# Mutating a nanobody against a nematode MANF homolog

The target is the mesencephalic astrocyte-derived neurotrophic factor (MANF) homolog from Rhabditida. The nanobody's starting site is a mixture of helix and loop, where exposed aromatic rings lie among charged side chains. Every structure and outcome here is computed, so the verdicts reflect predicted interface quality rather than measured affinity.

Target sequence: MLAGFAALLLIAGSALAQQKPCEVCVKVLTDAMAKVPEAEKSKPDSITKVIREHCKDTRNKDHKFCFYIGALPESATSIMVDVSKPLSWSMPPEKVCEKLKAKDAQICELKYDKPLDWKNIDLKKMRVKELKNILNEWGEVCKGCTEKSEFVKKIEELKPKYVKEEL

Starting nanobody: QVQLVESGGGLVQAGGSLRLSCAASGYTSGIDIMGWFRQAPGKEREGVAAMDTESGKRLYADSVKGRFTISRDKGKNTVYLQMDSLKPEDTATYYCAAIFFRGRSGLTIHWGQGTQVTVSS

Folding the sequences together gives this model.
Amino acid sequence: MLAGFAALLLIAGSALAQQKPCEVCVKVLTDAMAKVPEAEKSKPDSITKVIREHCKDTRNKDHKFCFYIGALPESATSIMVDVSKPLSWSMPPEKVCEKLKAKDAQICELKYDKPLDWKNIDLKKMRVKELKNILNEWGEVCKGCTEKSEFVKKIEELKPKYVKEEL
Amino acid sequence: QVQLVESGGGLVQAGGSLRLSCAASGYTSGIDIMGWFRQAPGKEREGVAAMDTESGKRLYADSVKGRFTISRDKGKNTVYLQMDSLKPEDTATYYCAAIFFRGRSGLTIHWGQGTQVTVSS
């Protein structure tokens, strides 16, 4: 009389974010479009203005992407029409970035620096310079350290403070 | 601090060629873009060509595309601008630039002193 459903409680754990095609392009355009008022989302000129203002506040790879598309005053050329016009047609950033890749593949070759893979890392095999960079990113100093093993030990002691959640 | 020294400017007939050089010295390890800008009398300084020092990506203003080529001598921190099929409207002071993407929404540009290019008709 009762068909027993085995309710599969598979909460697929949130997978670590995987590298997306054109990841820098997609992120910058997604973030910029979130700043466009709804009433302006069909207007290419309004989108261009918002992207340019957004680009002023970008850093590192995001700023490089902005330079590439002509969104900075210092850019040598501009392809902003090829960005803003499809966006004004409600084309999602992923598709806009694919179209840009067809014109210039290097636009989609920008990638964020990968975070260290803390699960598989072997600090003892890293160079002292790389170990110092980890500490510098944390704002930490290995006072009195001269040997690699001292840097490794310091990083291991600090790891619980700075390396969280995904593990 | 980075230092930039341009050379190769001069007077040339329309249709002729010039090769500009820019040698970067000093603190060069953080340069994101090496590029060329130009400024004609009474006009704003404008980008002409740029090269990303990491990826090697090259960017050109539409007015020079197909006529100008930016290139780099990797081992010597020198960038070149090969200028072919020159036109009178290419007449300007040409500046080398080193661009750093740093800090909050800002970029830092270091400029060379400029080299004059004059294209006679």
């Amino acid at each position: 009389m009762l068909a027993g459903f085995a309710a599969l409680l598979l909460i697929a754990g949130s997978a670590l974010a995987q590298q997306k095609p054109c990841e820098v392009c997609v992120k910058v355009l997604t973030d910029a479009m979130a700043k466009v008022p709804e009433a302006e989302k069909s207007k290419p000129d309004s989108i261009t203005k918002v992207i340019r203002e957004h680009c002023k506040d970008t850093r590192n790879k995001d700023h490089k992407f902005c330079f590439y598309i002509g969104a900075l005053p210092e850019s040598a050329t501009s392809i902003m029409v090829d960005v803003s016009k499809p966006l004004s047609w409600s084309m999602p950033p992923e598709k806009v970035c694919e179209k840009l890749k067809a014109k210039d593949a290097q636009i989609c070759e920008l990638k964020y620096d990968k975070p260290l893979d803390w699960k598989n890392i072997d600090l003892k095999k890293m160079r002292v310079k790389e170990l110092k960079n980890i500490l510098n990113e944390w704002g930490e100093v290995c006072k009195g350290c001269t040997e690699k093993s001292e840097f490794v030990k310091k990083i291991e002691e600090l790891k619980p403070k700075y390396v969280k959640e995904e593990l | 601090q980075v230092q930039l020294v341009e050379s190769g400017g001069g007077l040339v007939q329309a249709g002729g060629s010039l090769r500009l050089s820019c040698a970067a010295s000093g603190y060069t390890s953080g340069i994101d873009i090496m590029g060329w800008f130009r400024q004609a009398p009474g006009k704003e300084r404008e980008g002409v060509a740029a090269m990303d020092t990491e990826s090697g990506k090259r960017l050109y203003a539409d007015s020079v595309k197909g006529r100008f080529t930016i290139s780099r001598d990797k081992g010597k921190n020198t960038v070149y601008l090969q200028m072919d099929s020159l036109k009178p409207e290419d007449t300007a002071t040409y500046y080398c630039a080193a661009i750093f993407f740093r800090g909050r929404s800002g970029l830092t540009i270091h400029w060379g002193q400029g080299t004059q290019v004059t294209v006679s008709s």

Residues are numbered sequentially along each chain, without an antibody numbering scheme.

In the starting model, the binder's Ile33, Ala50, Leu59, Ile99 and Phe101 gather around target Phe67. From CDR2, Asp52 and Glu54 form salt bridges with target Lys64, while Asp52 and Ser55 hydrogen-bond to target Tyr68. The binder's Phe37, Leu107 and Ile109 rest against Glu74 in a target loop. Each round mutates the best design so far, the template, and is judged against it.

## Round 1: D52E and R58L

Together, the CDR2 mutations D52E and R58L are predicted to be severely damaging. Binder Asp52 engages both Lys64 and Tyr68 of the target, whereas Arg58 has no consistent partner. The mutant cannot be placed reliably on the target. Glutamate's extra methylene may push the carboxylate out of register, although the paired change prevents assigning blame.

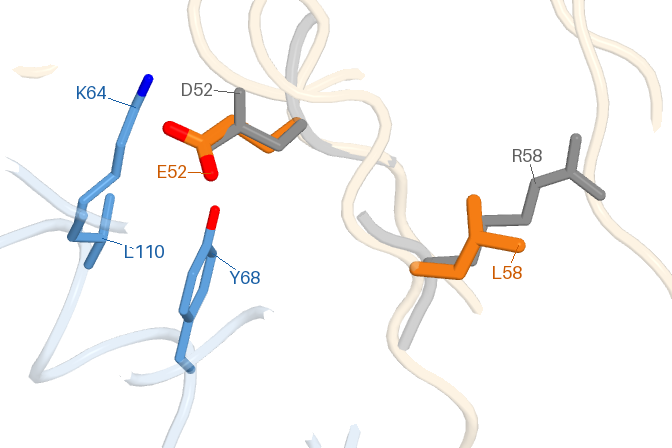
D52E and R58L laid onto the template's pose, with old side chains in gray, new ones in orange, and target Lys64, Tyr68 and Leu110 in blue. Here and below, any dashes link polar atoms that lie close in one sampled model; the text follows the consensus of the predictions, so the two can differ.

## Round 2: K57E

Reversing a CDR2 charge with K57E is expected to reduce affinity. Binder Lys57 lies against target Tyr68 and Gln106 and pairs with Asp104. The glutamate instead finds target Lys95, in a different pose. An acid is plausibly a poor neighbour for Asp104.

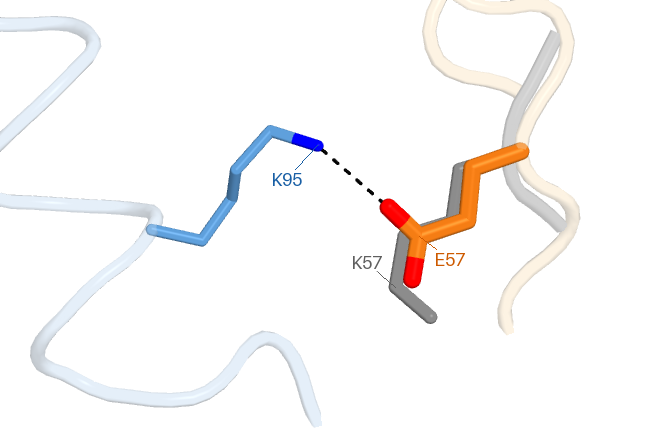
K57E beside target Lys95, with the old binder laid onto the new pose.

## Round 3: L107F

L107F, in CDR3, is predicted to be damaging. The leucine touches target Glu74, and the phenylalanine keeps that contact while also reaching His63. A large nonpolar ring may simply be a poor match for this polar patch.

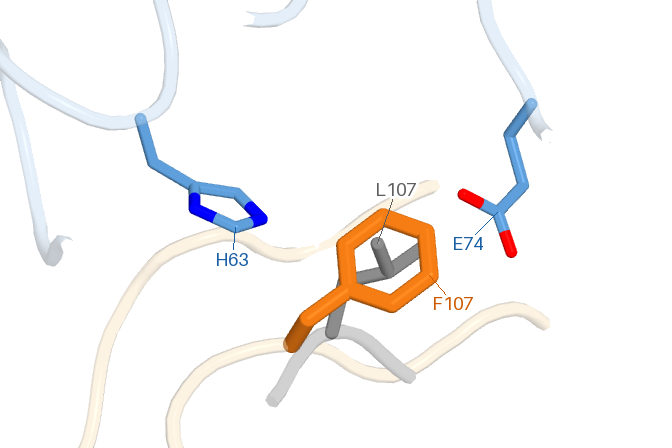
L107F near target His63 and Glu74, with the old binder superposed on the new pose.

## Round 4: G56S and I109F

Combining G56S in CDR2 with I109F in CDR3 is expected to reduce affinity sharply. Binder Gly56 only grazes target Gln106, and Ile109 sits against target Glu74. No dependable pose emerges for the mutant. Lost glycine flexibility or crowding by the ring could be responsible, and the two cannot be separated.

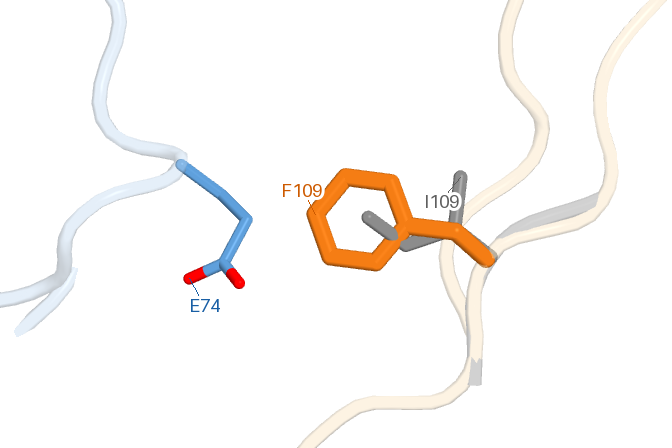
I109F laid onto the template's pose beside target Glu74.

## Round 5: F101M

The CDR3 mutation F101M is predicted to be advantageous, and it enters the template. Methionine preserves the ring's packing against target His63, Lys64 and Phe67, and its backbone now hydrogen-bonds to the backbone of target Asn60. Next door, binder Arg102 gains contact with target Asn136. A flexible hydrophobic chain may cover the same surface while letting the loop settle more comfortably.

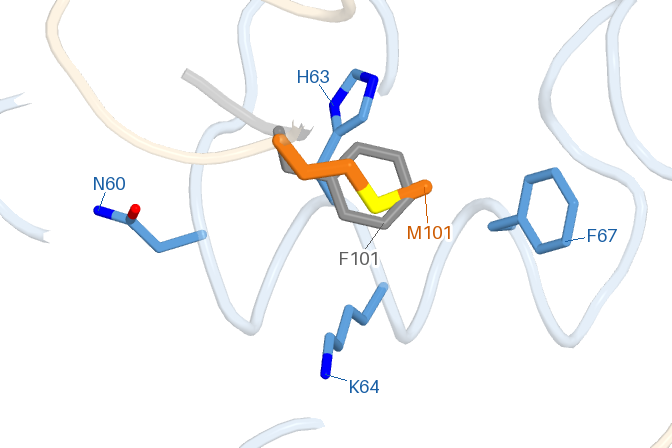
F101M among target Asn60, His63, Lys64 and Phe67, with the old binder laid onto the new pose.

## Round 6: S29R and S55D

S29R in CDR1 and S55D in CDR2 are jointly predicted to be very damaging. Binder Ser29 and Ser55 hydrogen-bond to target Asn136 and Tyr68, respectively. Both bonds disappear: Arg29 leans on target Gly139, and Asp55 merely brushes Tyr68 and Leu110. Binder Phe37 picks up target Ala76, but Asp32 leaves target Lys64 and Met101 loses its bond to Asn60, so the disturbance spreads beyond the mutated sites.

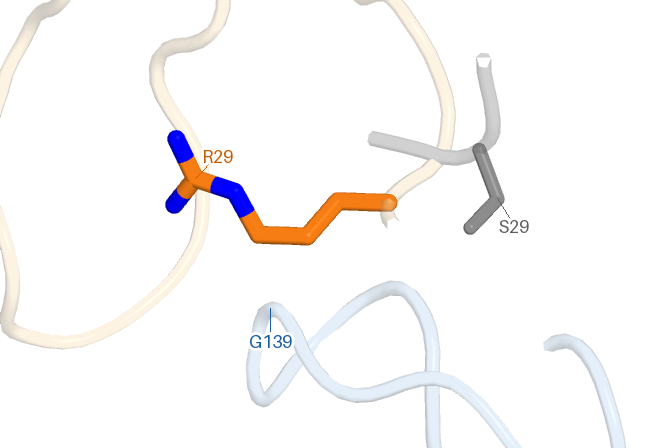
S29R near target Gly139, with the old binder superposed on the new pose.

## Round 7: K57F

Placing a ring in CDR2 with K57F is expected to reduce affinity. Phenylalanine still meets target Tyr68 and Gln106, but can only rest against Asp104, where lysine forms a salt bridge. The hydrogen bonds from binder Ser55 to target Tyr68 and from the Gly103 backbone to target Arg59 also go. The added packing apparently fails to repay these polar losses.

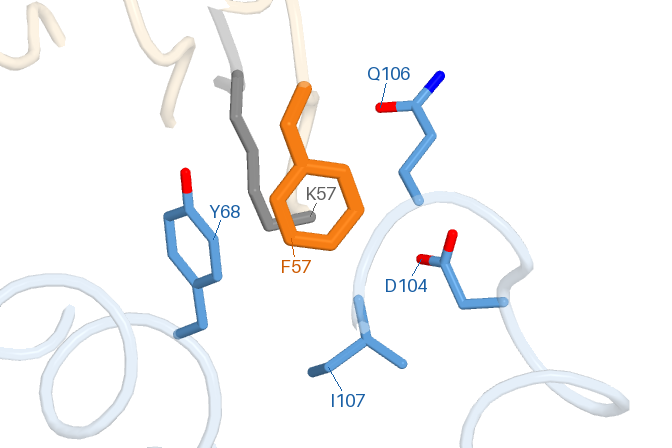
K57F with target Tyr68, Asp104, Gln106 and Ile107.

## Round 8: S55D and G103D

Pairing S55D with the CDR3 mutation G103D is predicted to be severely damaging. In the template, Ser55 bonds to target Tyr68 and the Gly103 backbone to target Arg59; the mutant has no trustworthy pose to inspect. Both designs containing S55D fare badly, which casts suspicion on another acid beside binder Asp52 and Glu54, but neither isolates it.

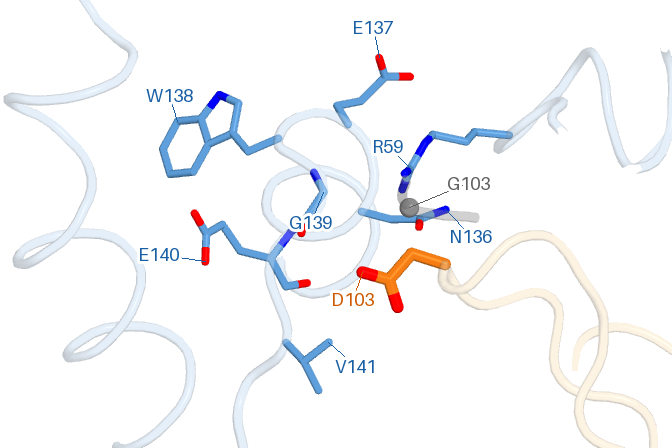
G103D with target Arg59 and the stretch from Asn136 to Val141.

## Round 9: D52G

Removing a CDR2 side chain with D52G is expected to reduce affinity greatly. Glycine can supply neither the salt bridge to target Lys64 nor the side-chain hydrogen bond to Tyr68, and the binder's placement becomes uncertain. This single mutation suggests that Asp52 is an anchor, consistent with the result for the pair containing D52E.

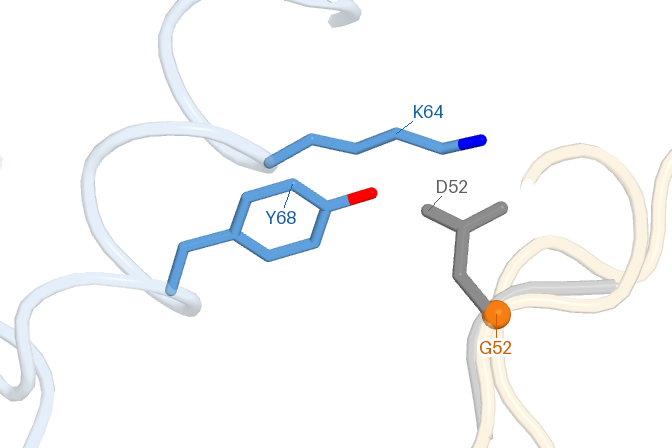
D52G laid onto the template's pose beside target Lys64 and Tyr68.

## Round 10: K57F and M101V

K57F with M101V is predicted to be strongly damaging. Binder Phe57 extends its packing to target Ile107, and the Arg58 backbone gains a bond to target Gln106, but the Asp104 salt bridge and Ser55's bond to Tyr68 again vanish. Binder Val101 touches target Asn60, His63 and Lys64, yet loses Phe67 and the backbone bond, while Arg102 leaves target Asn136. Short, branched valine probably lacks the reach of methionine or phenylalanine, compounding the cost of K57F.

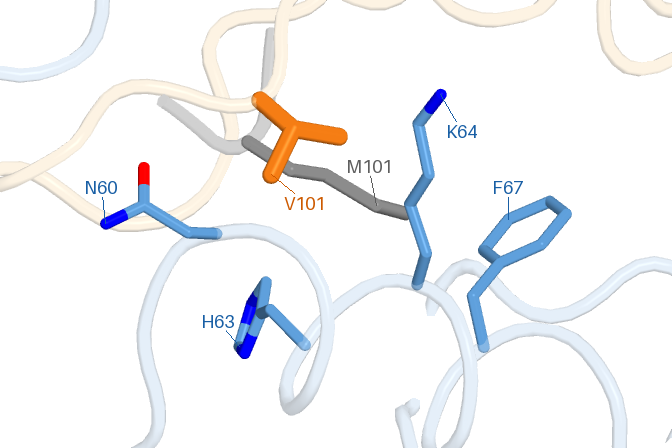
M101V with target Asn60, His63, Lys64 and Phe67.

## Round 11: D32Q

In CDR1, D32Q is expected to reduce affinity substantially. Glutamine stays against target Lys64 but cannot keep the salt bridge that Asp32 makes in this template. CDR3 also loses its links from Met101 to target Asn60 and from Arg102 to target Asn136. Negative charge seems valuable here, facing a lysine-rich target.

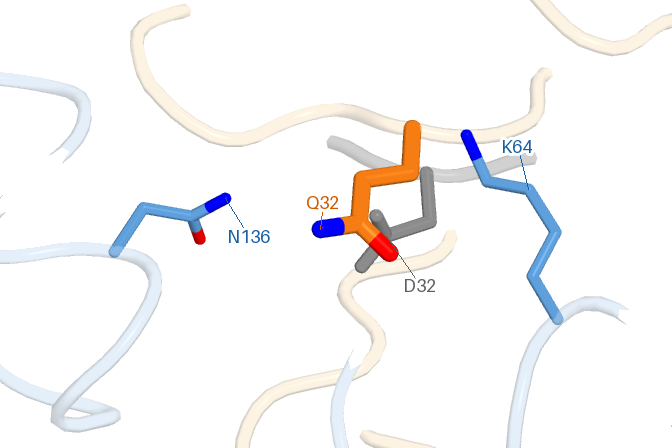
D32Q with target Lys64 and Asn136.

## Round 12: K57T and L107S

The combination of K57T and L107S is expected to enhance affinity, and both are carried forward. Binder Thr57 keeps the packing against target Tyr68 and Gln106 without the Asp104 salt bridge. Ser107 hydrogen-bonds to target Glu74, replacing a leucine that in this template rests on His63 and Glu74.

Elsewhere, binder Phe37 gains target Ser75 and Ala76, and the Arg58 backbone bonds to Gln106. Asp32's bridge to target Lys64, Leu59's contact with target Thr77 and Met101's bond to Asn60 are lost, so none appears indispensable. Small hydroxyl side chains may suit these polar surroundings, though neither mutation can take sole credit.

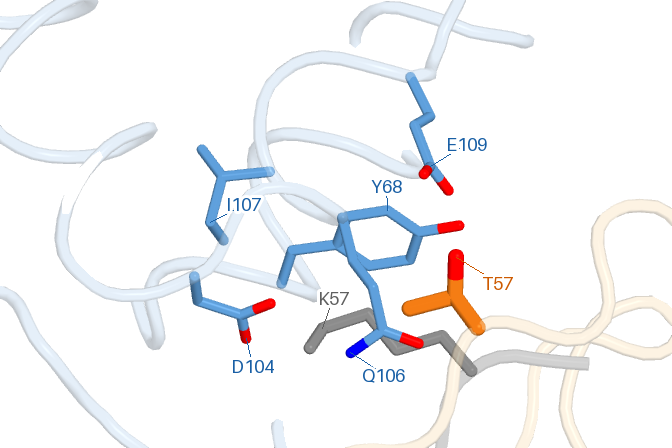
K57T with target Tyr68, Asp104, Gln106, Ile107 and Glu109.

## Round 13: R102Y

R102Y, in CDR3, is predicted to be advantageous and joins the template. The arginine only skims target Asn133 and Asn136, whereas tyrosine settles against Lys132 and Val141. The pose shifts: binder Tyr27 meets target Thr146 and Phe151, Ser29 meets target Val128, and Phe37 releases target Ser75. The ring probably offers a useful surface to valine and to lysine's aliphatic stem, without bringing a positive charge.

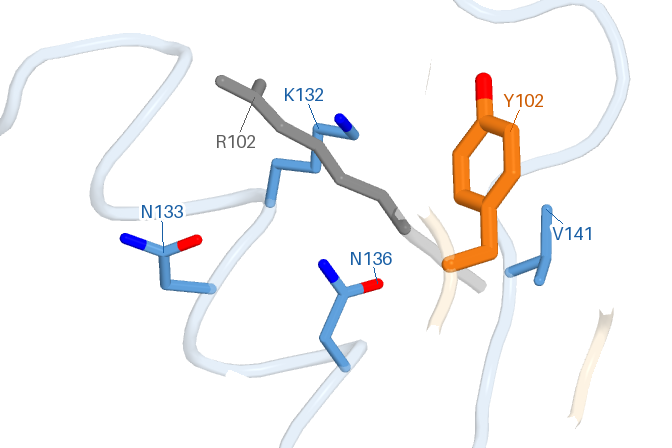
R102Y with target Lys132, Asn133, Asn136 and Val141.

## Round 14: E54H and T57I

Changing CDR2 with E54H and T57I is predicted to be highly damaging. Binder Glu54's salt bridge to target Lys64 gives way to a glancing histidine contact, while Ile57 retains threonine's partners. CDR1 loses contacts with target Phe151, Val128 and Lys129, although binder Arg104 gains target Arg59. The missing charge pair is the likelier cause, but it is not tested alone.

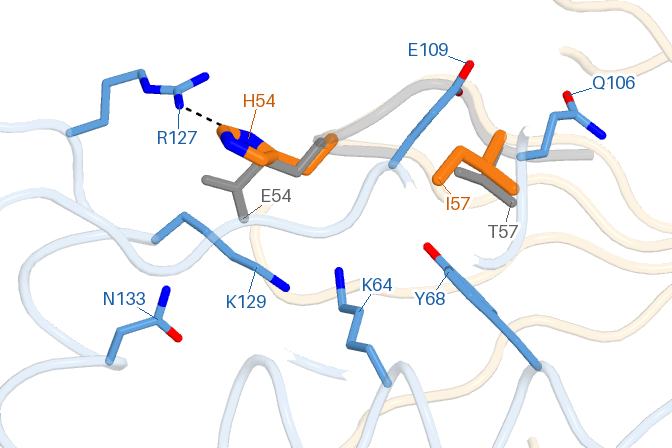
E54H and T57I with nearby target residues, including Lys64, Tyr68, Gln106 and Lys129.

## Round 15: T53V

T53V, also in CDR2, is expected to reduce affinity. Valine has nearly threonine's shape but lacks the hydroxyl, and the hydrogen bond to target Lys129 disappears. Binder Ile31 also loses its backbone bond to that lysine, and Tyr102 leaves target Lys132 and Val141. New bonds from binder Gly103 to target Asn136 and from Ser107 to target His63 apparently do not compensate.

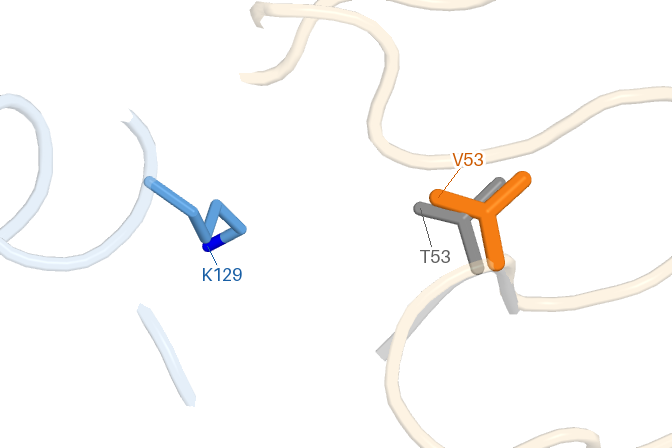
T53V beside target Lys129.

## The design with K57T, F101M, R102Y and L107S

The best design overall is the template from round 13. Its interface is modelled with confidence, and its four mutations together are expected to enhance affinity greatly over the start.

Final nanobody: QVQLVESGGGLVQAGGSLRLSCAASGYTSGIDIMGWFRQAPGKEREGVAAMDTESGTRLYADSVKGRFTISRDKGKNTVYLQMDSLKPEDTATYYCAAIFMYGRSGSTIHWGQGTQVTVSS

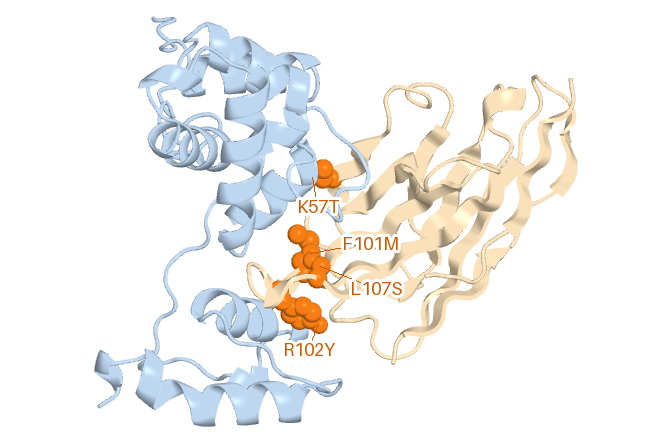
The whole final complex, with the target in pale blue, the binder in pale orange and side chains that differ from the start as orange spheres.

## What this target wants from a binder

The predictions favor a hydrophobic centre around target Phe67, built from binder Ile33, Ala50, Leu59, Ile99 and a long, flexible Met101. Around it they favor acids facing the target's lysines: Asp52 and Glu54 for Lys64, and Asp32, which finally pairs with Lys132. Small hydroxyl residues at binder positions 53, 55 and 107 supply hydrogen bonds to target Lys129, Tyr68 and Glu74, respectively. Threonine fits at 57, at least alongside Ser107, and tyrosine at 102 covers target Lys132 and Val141 as CDR1 extends the interface.

The models disfavor removing the acid at binder position 32 or 52, losing the hydroxyl at 53, placing phenylalanine at 57 or 107, and putting glutamate at 57. Paired mutations add less certain warnings against replacing Glu54, making 55 acidic or shortening 101. Across this site, extra packing is seldom predicted to make up for a well-placed polar contact.